Researcher: The target is UPF0175, with this sequence: MQSLIIEIPQEIVSQIKLPPKRAKQMIMEELVIRLYQQGIITSAQGSRLLSMDKPRFERFLAENEIPIHGEPDEVDIDIKNMEEIINGTINT

The starting minibinder is: SLRKFIKEAKEVVREQFGENEELDDQLTRIIQRLYGLAKKAKSDSSEKREARLEEYEAKLERLGEALSKELSEVIEKQGRKAYIEAVEN

Folding the sequences together gives this model.
Amino acid sequence: MQSLIIEIPQEIVSQIKLPPKRAKQMIMEELVIRLYQQGIITSAQGSRLLSMDKPRFERFLAENEIPIHGEPDEVDIDIKNMEEIINGTINT
Amino acid sequence: SLRKFIKEAKEVVREQFGENEELDDQLTRIIQRLYGLAKKAKSDSSEKREARLEEYEAKLERLGEALSKELSEVIEKQGRKAYIEAVEN
């Protein structure tokens, strides 16, 4: 399957009051958010599409009010990892 | 909202443990997952929703214990608000 190319009509593009580079970035960001929410792409795929590392992508999702997919036991793992960070800070 | 919950939790954590990007990122991830769990509850039956609320509150309690007793009040308040918003929207 080849890459998809989408042409947005000129009359619509002219209504986007942003420089072209920022308009393309905005469109890509909205697409990635939608695909992630729908479960079509992973966070790894979304972060690569936006040229972000994982923590930056997660902050991007948070700024847009998008939850991270996961199960309850993953919360426990994350809290344990946070405890280790805190303990390491105290010991240093 | 998710942003408000994250912002307030980070402010308290930074006051207590200082600036730490790794800690900020981990806290953000935890809160985003909790918000995701609350969002899942919206589609549940009332019995499943009640069980998920208990699980959610247990995770909030655990998060507060991992940080500090002062932060647990902020987390419980903001976490309950986030749960209600997620279930009702």

Modeller: All the structures and shifts in binding discussed here come from computation, with no measurement behind them.

Researcher: The first step puts glutamine in place of Glu55, which sits on the binder's third helix against the target's Pro72. What happens?

Modeller: Predicted affinity is essentially unchanged. Glutamine rests on the same proline, so the contact probably does not need a charge. The starting design remains the baseline, the best design so far.

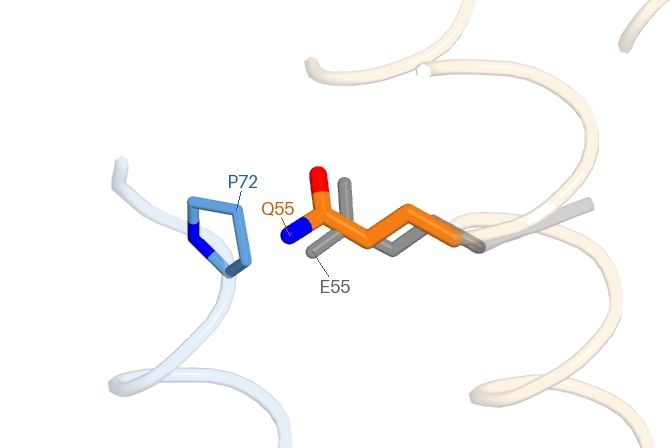
Glutamine in place of Glu55 near the target's Pro72, with the old side chain gray, the new one orange and target residues blue. Here and below, any dashes link polar atoms that lie close in one sampled model; the description keeps to bonds found in a majority of the models.

Researcher: What about tryptophan in place of Arg62? On the same helix, the arginine lies against the target's Ile79 and forms a salt bridge with its Glu83.

Modeller: That is predicted to diminish binding, so arginine stays. Tryptophan touches the target's Asp76, Ile79 and Lys80 and hydrogen-bonds to Glu83. Despite its broader contact, a neutral ring may suit these acidic surroundings less than a flexible, positive side chain.

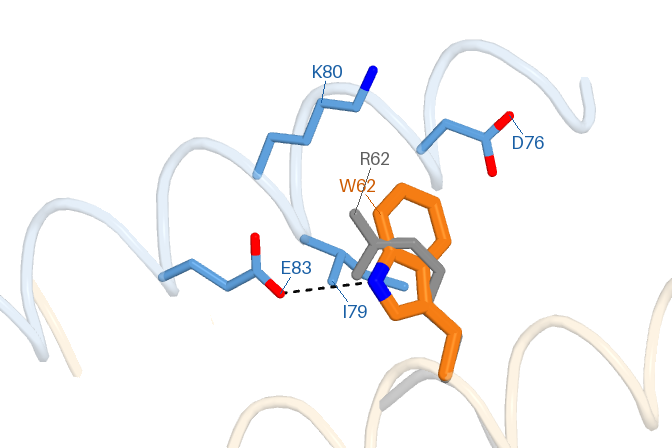
Tryptophan in place of Arg62, with the target's Asp76, Ile79, Lys80 and Glu83.

Researcher: Next is leucine in place of Gln32, on the binder's second helix. Glutamine hydrogen-bonds to the target's backbone at Glu58 and Ile66, and touches Ala62 and Ile68.

Modeller: Predicted affinity rises, and this becomes the baseline. Leucine nestles against the target's Leu61, Ala62 and Ile68, while the backbone-to-backbone hydrogen bond with Ile68 survives. Covering this nonpolar patch seems worth more than glutamine's side-chain hydrogen bonds.

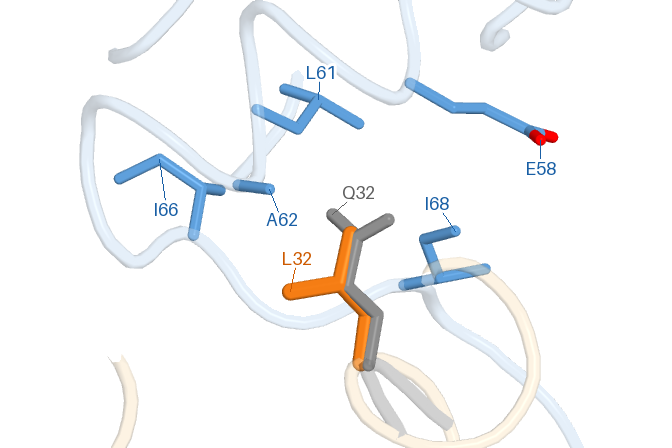
Leucine in place of Gln32, with the target's Glu58, Leu61, Ala62, Ile66 and Ile68.

Researcher: And methionine in place of Leu2, which leans on the target's Glu65 from the binder's first helix?

Modeller: The prediction hardly moves, and leucine is kept. Methionine also reaches the target's Ile66 and Pro67, but the binder's Leu32 loses touch with the target's Leu61, perhaps offsetting any gain.

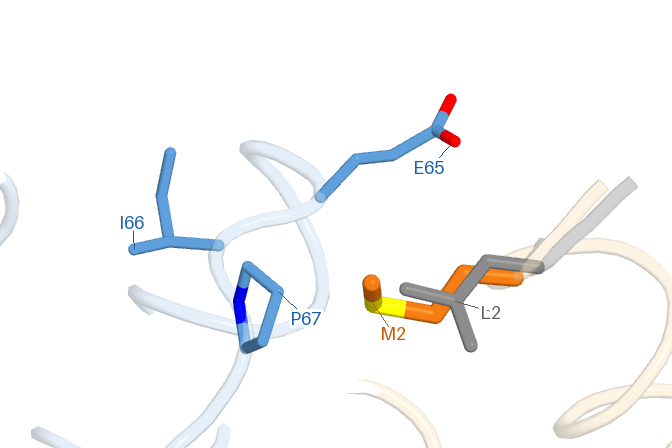
Methionine in place of Leu2, with the target's Glu65, Ile66 and Pro67.

Researcher: Now lysine in place of Arg3, together with valine in place of Leu32. Arginine bonds to the target's Glu63 backbone and pairs with Glu65, while leucine covers the Leu61, Ala62 and Ile68 patch.

Modeller: This design is predicted to bind far more weakly and is dropped. Lysine only grazes the two glutamates. Valine touches the target's Ala62, Pro67 and Ile68, but loses Leu61 and the backbone hydrogen bond. Either change could be responsible, or both.

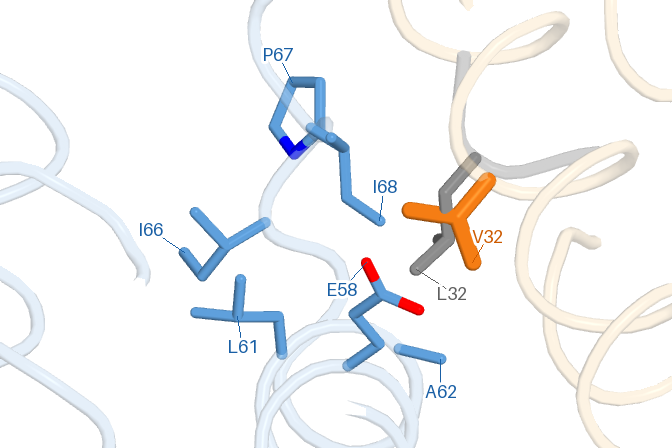
Valine in place of Leu32, with target residues including Leu61, Ala62, Pro67 and Ile68.

Researcher: How does tryptophan in place of Leu34 fare? That second-helix leucine meets the target's Val75.

Modeller: Predicted affinity falls, so leucine remains. Tryptophan finds no lasting target contact, and the binder's Glu55 and Arg62 lose their partners on the target. The ring may be too bulky, nudging the neighbouring helix.

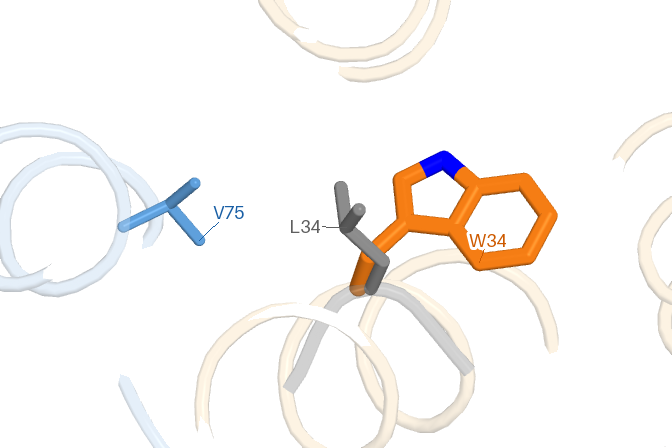
Tryptophan in place of Leu34, with the target's Val75.

Researcher: With Leu32 in the baseline, what about glutamine in place of Glu55, still against the target's Pro72?

Modeller: Predicted binding holds level. The proline contact persists, again suggesting that the charge matters little. Glutamate stays.

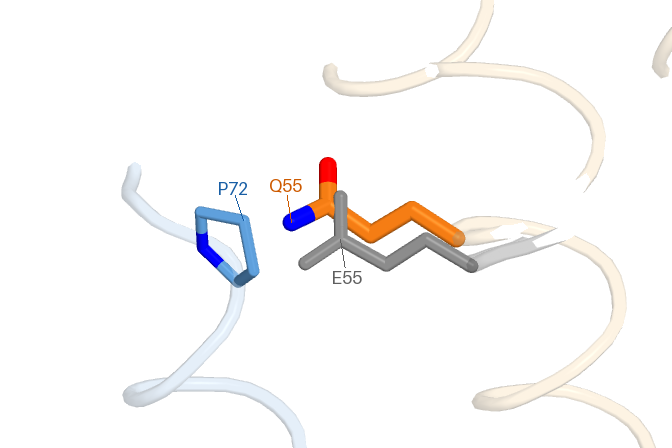
Glutamine in place of Glu55, beside the target's Pro72.

Researcher: Then comes glutamate in place of Gln26. From the second helix, glutamine hydrogen-bonds to the target's Asp78 backbone and touches Met82 and Ile85.

Modeller: Predicted affinity stays about the same, as does the baseline. Glutamate loses the hydrogen bond and brings a like charge near Asp78, yet keeps both nonpolar contacts, which may be what counts here.

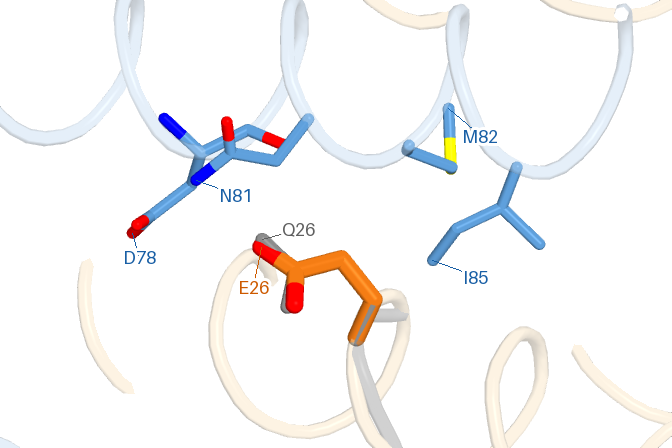
Glutamate in place of Gln26, with the target's Asp78, Asn81, Met82 and Ile85.

Researcher: What about phenylalanine in place of Ile30, a turn further along, which lies against the target's Asp78, Ile79 and Met82?

Modeller: There is no clear predicted difference, and isoleucine is retained. The ring keeps those contacts and adds the target's Val75. Elsewhere, bonds both form and break, so the extra bulk seems to be accommodated without net benefit.

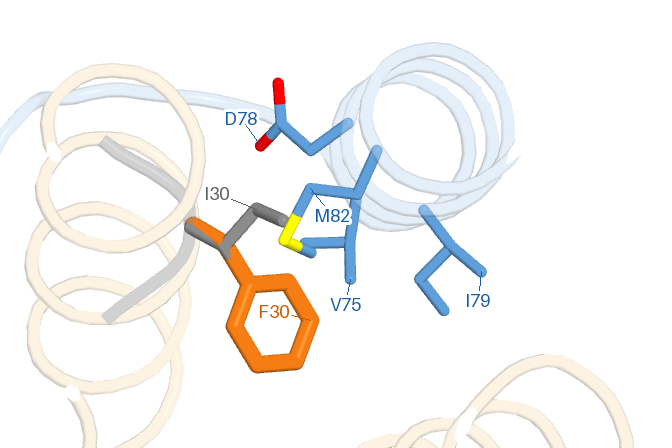
Phenylalanine in place of Ile30, with the target's Val75, Asp78, Ile79 and Met82.

Researcher: The next step has leucine in place of Val12, a first-helix residue with no lasting target contact.

Modeller: It is predicted to boost binding and joins the baseline. The contacts don't explain why: leucine also stays clear of the target, and the binder's Arg3 loses its salt bridge to the target's Glu65. Leucine favors helices more than valine does, so it may steady the binder's fold.

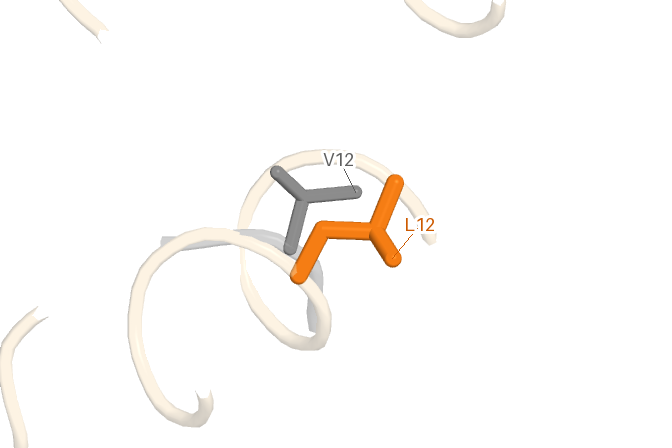
Leucine in place of Val12, with no target residue near enough to draw.

Researcher: And glutamine in place of Leu67, which touches the target's Met82 from a loop just past the binder's third helix?

Modeller: Predicted affinity falls sharply, so leucine stays. Glutamine still meets Met82, but the binder's Leu63 no longer does, and its Arg62 loses the salt bridge to the target's Glu83. A polar group probably disturbs the nonpolar cluster around the methionine.

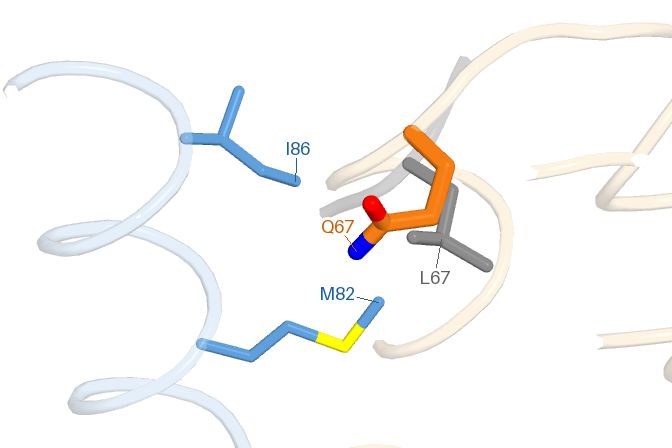
Glutamine in place of Leu67, with the target's Met82 and Ile86.

Researcher: Now valine in place of Leu27 and phenylalanine in place of Arg33, both on the second helix. Leucine grazes the target's Met82. Arginine pairs with the target's Glu74 and Asp78, bonds to its His69 backbone and touches Val75.

Modeller: The pair is predicted to diminish binding greatly and is discarded. Valine likewise only brushes Met82. Phenylalanine spreads over the target's Ile68, His69, Gly70, Glu74, Val75 and Asp78, but cannot replace arginine's salt bridges or hydrogen bond. That is a plausible cause, though valine may contribute.

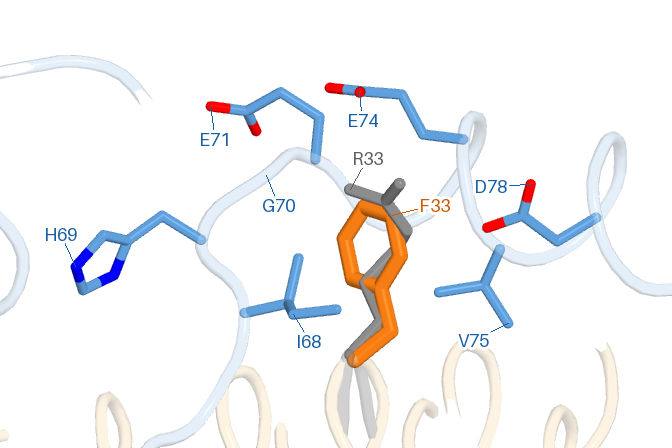
Phenylalanine in place of Arg33, with target residues including His69, Glu74, Val75 and Asp78.

Researcher: On this baseline, what does methionine in place of Leu2 do? Leucine still rests on the target's Glu65.

Modeller: Predicted binding is much the same, so nothing is adopted. This time methionine has no lasting target contact, while the binder's Arg3 regains its salt bridge to Glu65. The side chain at position 2 appears to matter little.

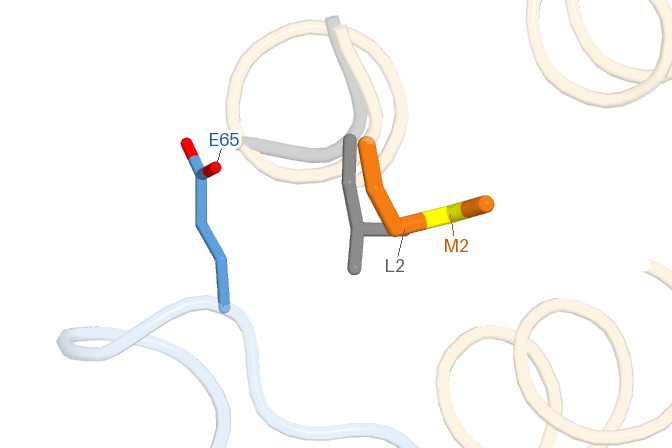
Methionine in place of Leu2, near the target's Glu65.

Researcher: Next come leucine in place of Val13 and leucine in place of Ala66. The first-helix valine has no lasting target contact, and the third-helix alanine touches the target's Glu83.

Modeller: The design is predicted to bind more tightly, and both changes enter the baseline. Leu13 reaches the target's Met82, while Leu66 covers Met82, Glu83 and Ile86. The binder's Leu27 also settles onto Met82, though its Arg62 loses the Glu83 salt bridge. Fuller burial of the methionine is a likely reason, but neither change can be credited alone.

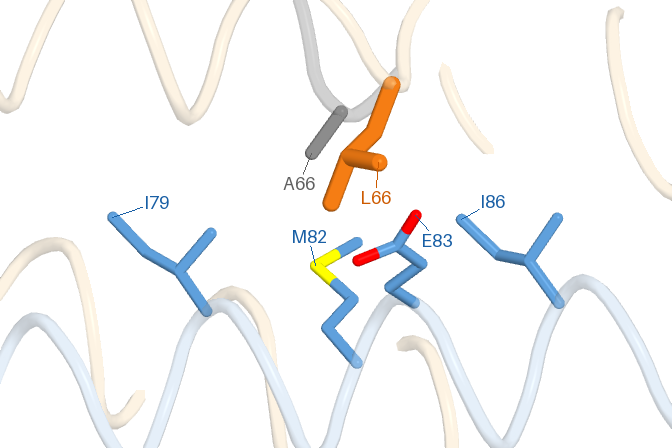
Leucine in place of Ala66, with the target's Ile79, Met82, Glu83 and Ile86.

Researcher: What about histidine in place of Leu13, with valine in place of Leu27? Both leucines touch the target's Met82.

Modeller: Predicted affinity falls steeply, and both leucines stay. Histidine has no lasting target contact, while valine still meets Met82. A polar ring and a shorter side chain could each loosen this cluster, and their effects can't be separated.

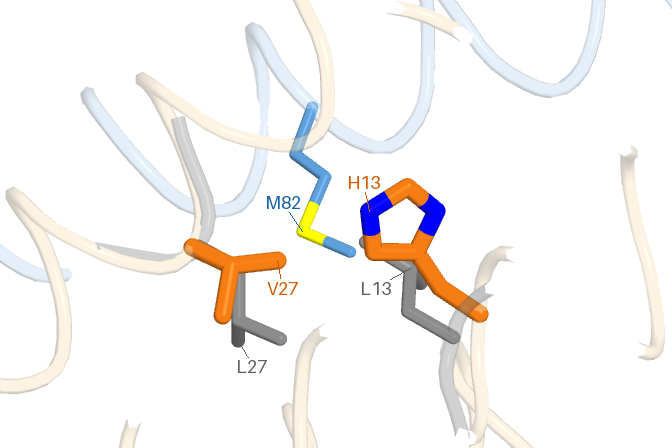
Valine in place of Leu27 and histidine in place of Leu13, with the target's Met82.

Researcher: And isoleucine in place of Leu37, which contacts the target's Glu71, Pro72 and Val75 from the second helix?

Modeller: Predicted affinity barely shifts, leaving the baseline as it is. Isoleucine keeps Glu71 and Pro72 but misses Val75, suggesting that this spot tolerates a differently branched nonpolar side chain.

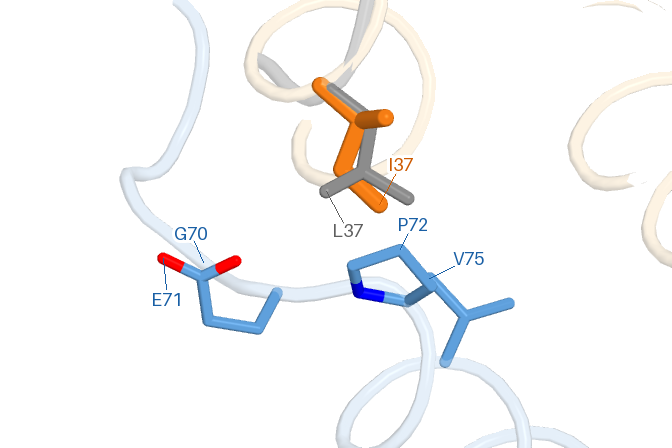
Isoleucine in place of Leu37, with the target's Gly70, Glu71, Pro72 and Val75.

Researcher: What happens with glutamate in place of Leu67, which by now only brushes the target's Met82?

Modeller: That design is predicted to bind more weakly and is set aside. Glutamate also just grazes Met82, so the contacts offer no explanation. As with glutamine here, a polar side chain may unsettle the binder's packing beside the methionine.

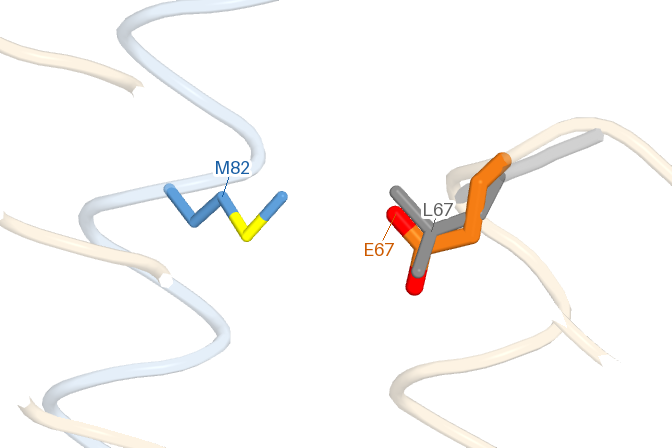
Glutamate in place of Leu67, near the target's Met82.

Researcher: And arginine in place of Leu27, which sits against the target's Met82?

Modeller: Predicted affinity falls a long way, so leucine is kept. Arginine makes no lasting target contact, and the binder's distant Leu2 and Arg3 lose their hydrogen bonds to the target. A long, charged side chain probably fits poorly in this nonpolar cluster and shifts the whole binder.

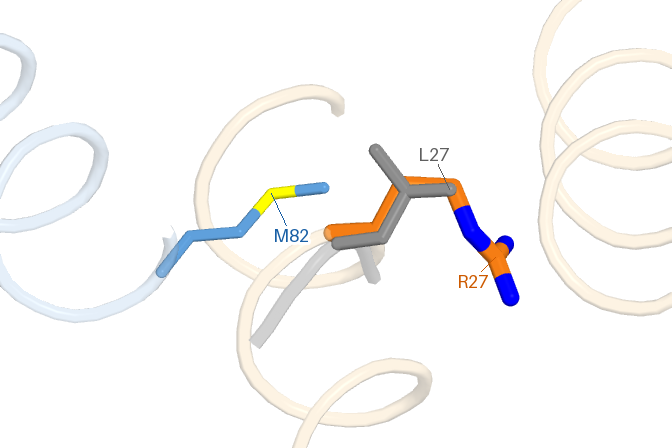
Arginine in place of Leu27, near the target's Met82.

Researcher: Which design comes out best overall?

Modeller: The one with leucine in place of Val12, Val13, Gln32 and Ala66. It is predicted to bind far more tightly than the start, and its interface is modelled with confidence.

Its sequence is: SLRKFIKEAKELLREQFGENEELDDQLTRIILRLYGLAKKAKSDSSEKREARLEEYEAKLERLGELLSKELSEVIEKQGRKAYIEAVEN

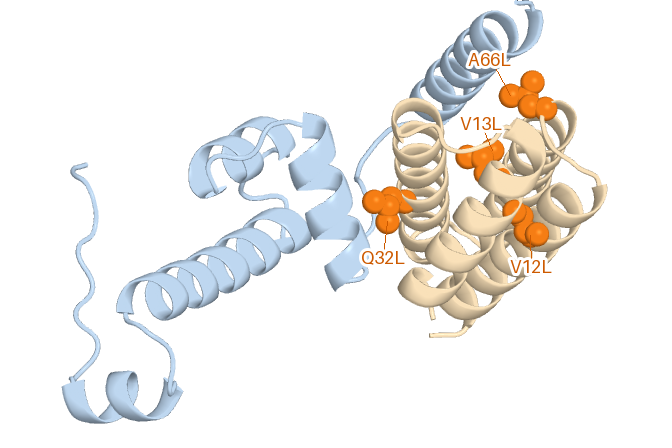
The final complex, with the target pale blue, the binder pale orange and side chains that differ from the start as orange spheres.

Researcher: So what does this target want from a binder?

Modeller: The predictions favor nonpolar cover for two patches. The target's Ile79, Met82, Ile85 and Ile86 are covered by binder residues including Leu13, Leu23, Leu27, Ile30 and Leu66, with Leu67 alongside. The patch around the target's Ala62 and Ile68 prefers leucine to glutamine at binder position 32. Away from the interface, leucine is also favored at position 12.

The target's acidic residues appear to suit arginine: the binder's Arg33 by Glu74 and Asp78, Arg62 by Asp76 or Glu83, and Arg3 by Glu63 and Glu65. Only Arg62 is changed on its own, so the case for the others is less certain.

Binder positions 2, 26, 30, 37 and 55 tolerate the replacements tried, without predicted gain. The predictions argue against arginine at 27, polar side chains at 67 and tryptophan at 34 or 62. Above all, they favor keeping the binder's side chains around the target's Met82 nonpolar and closely fitted.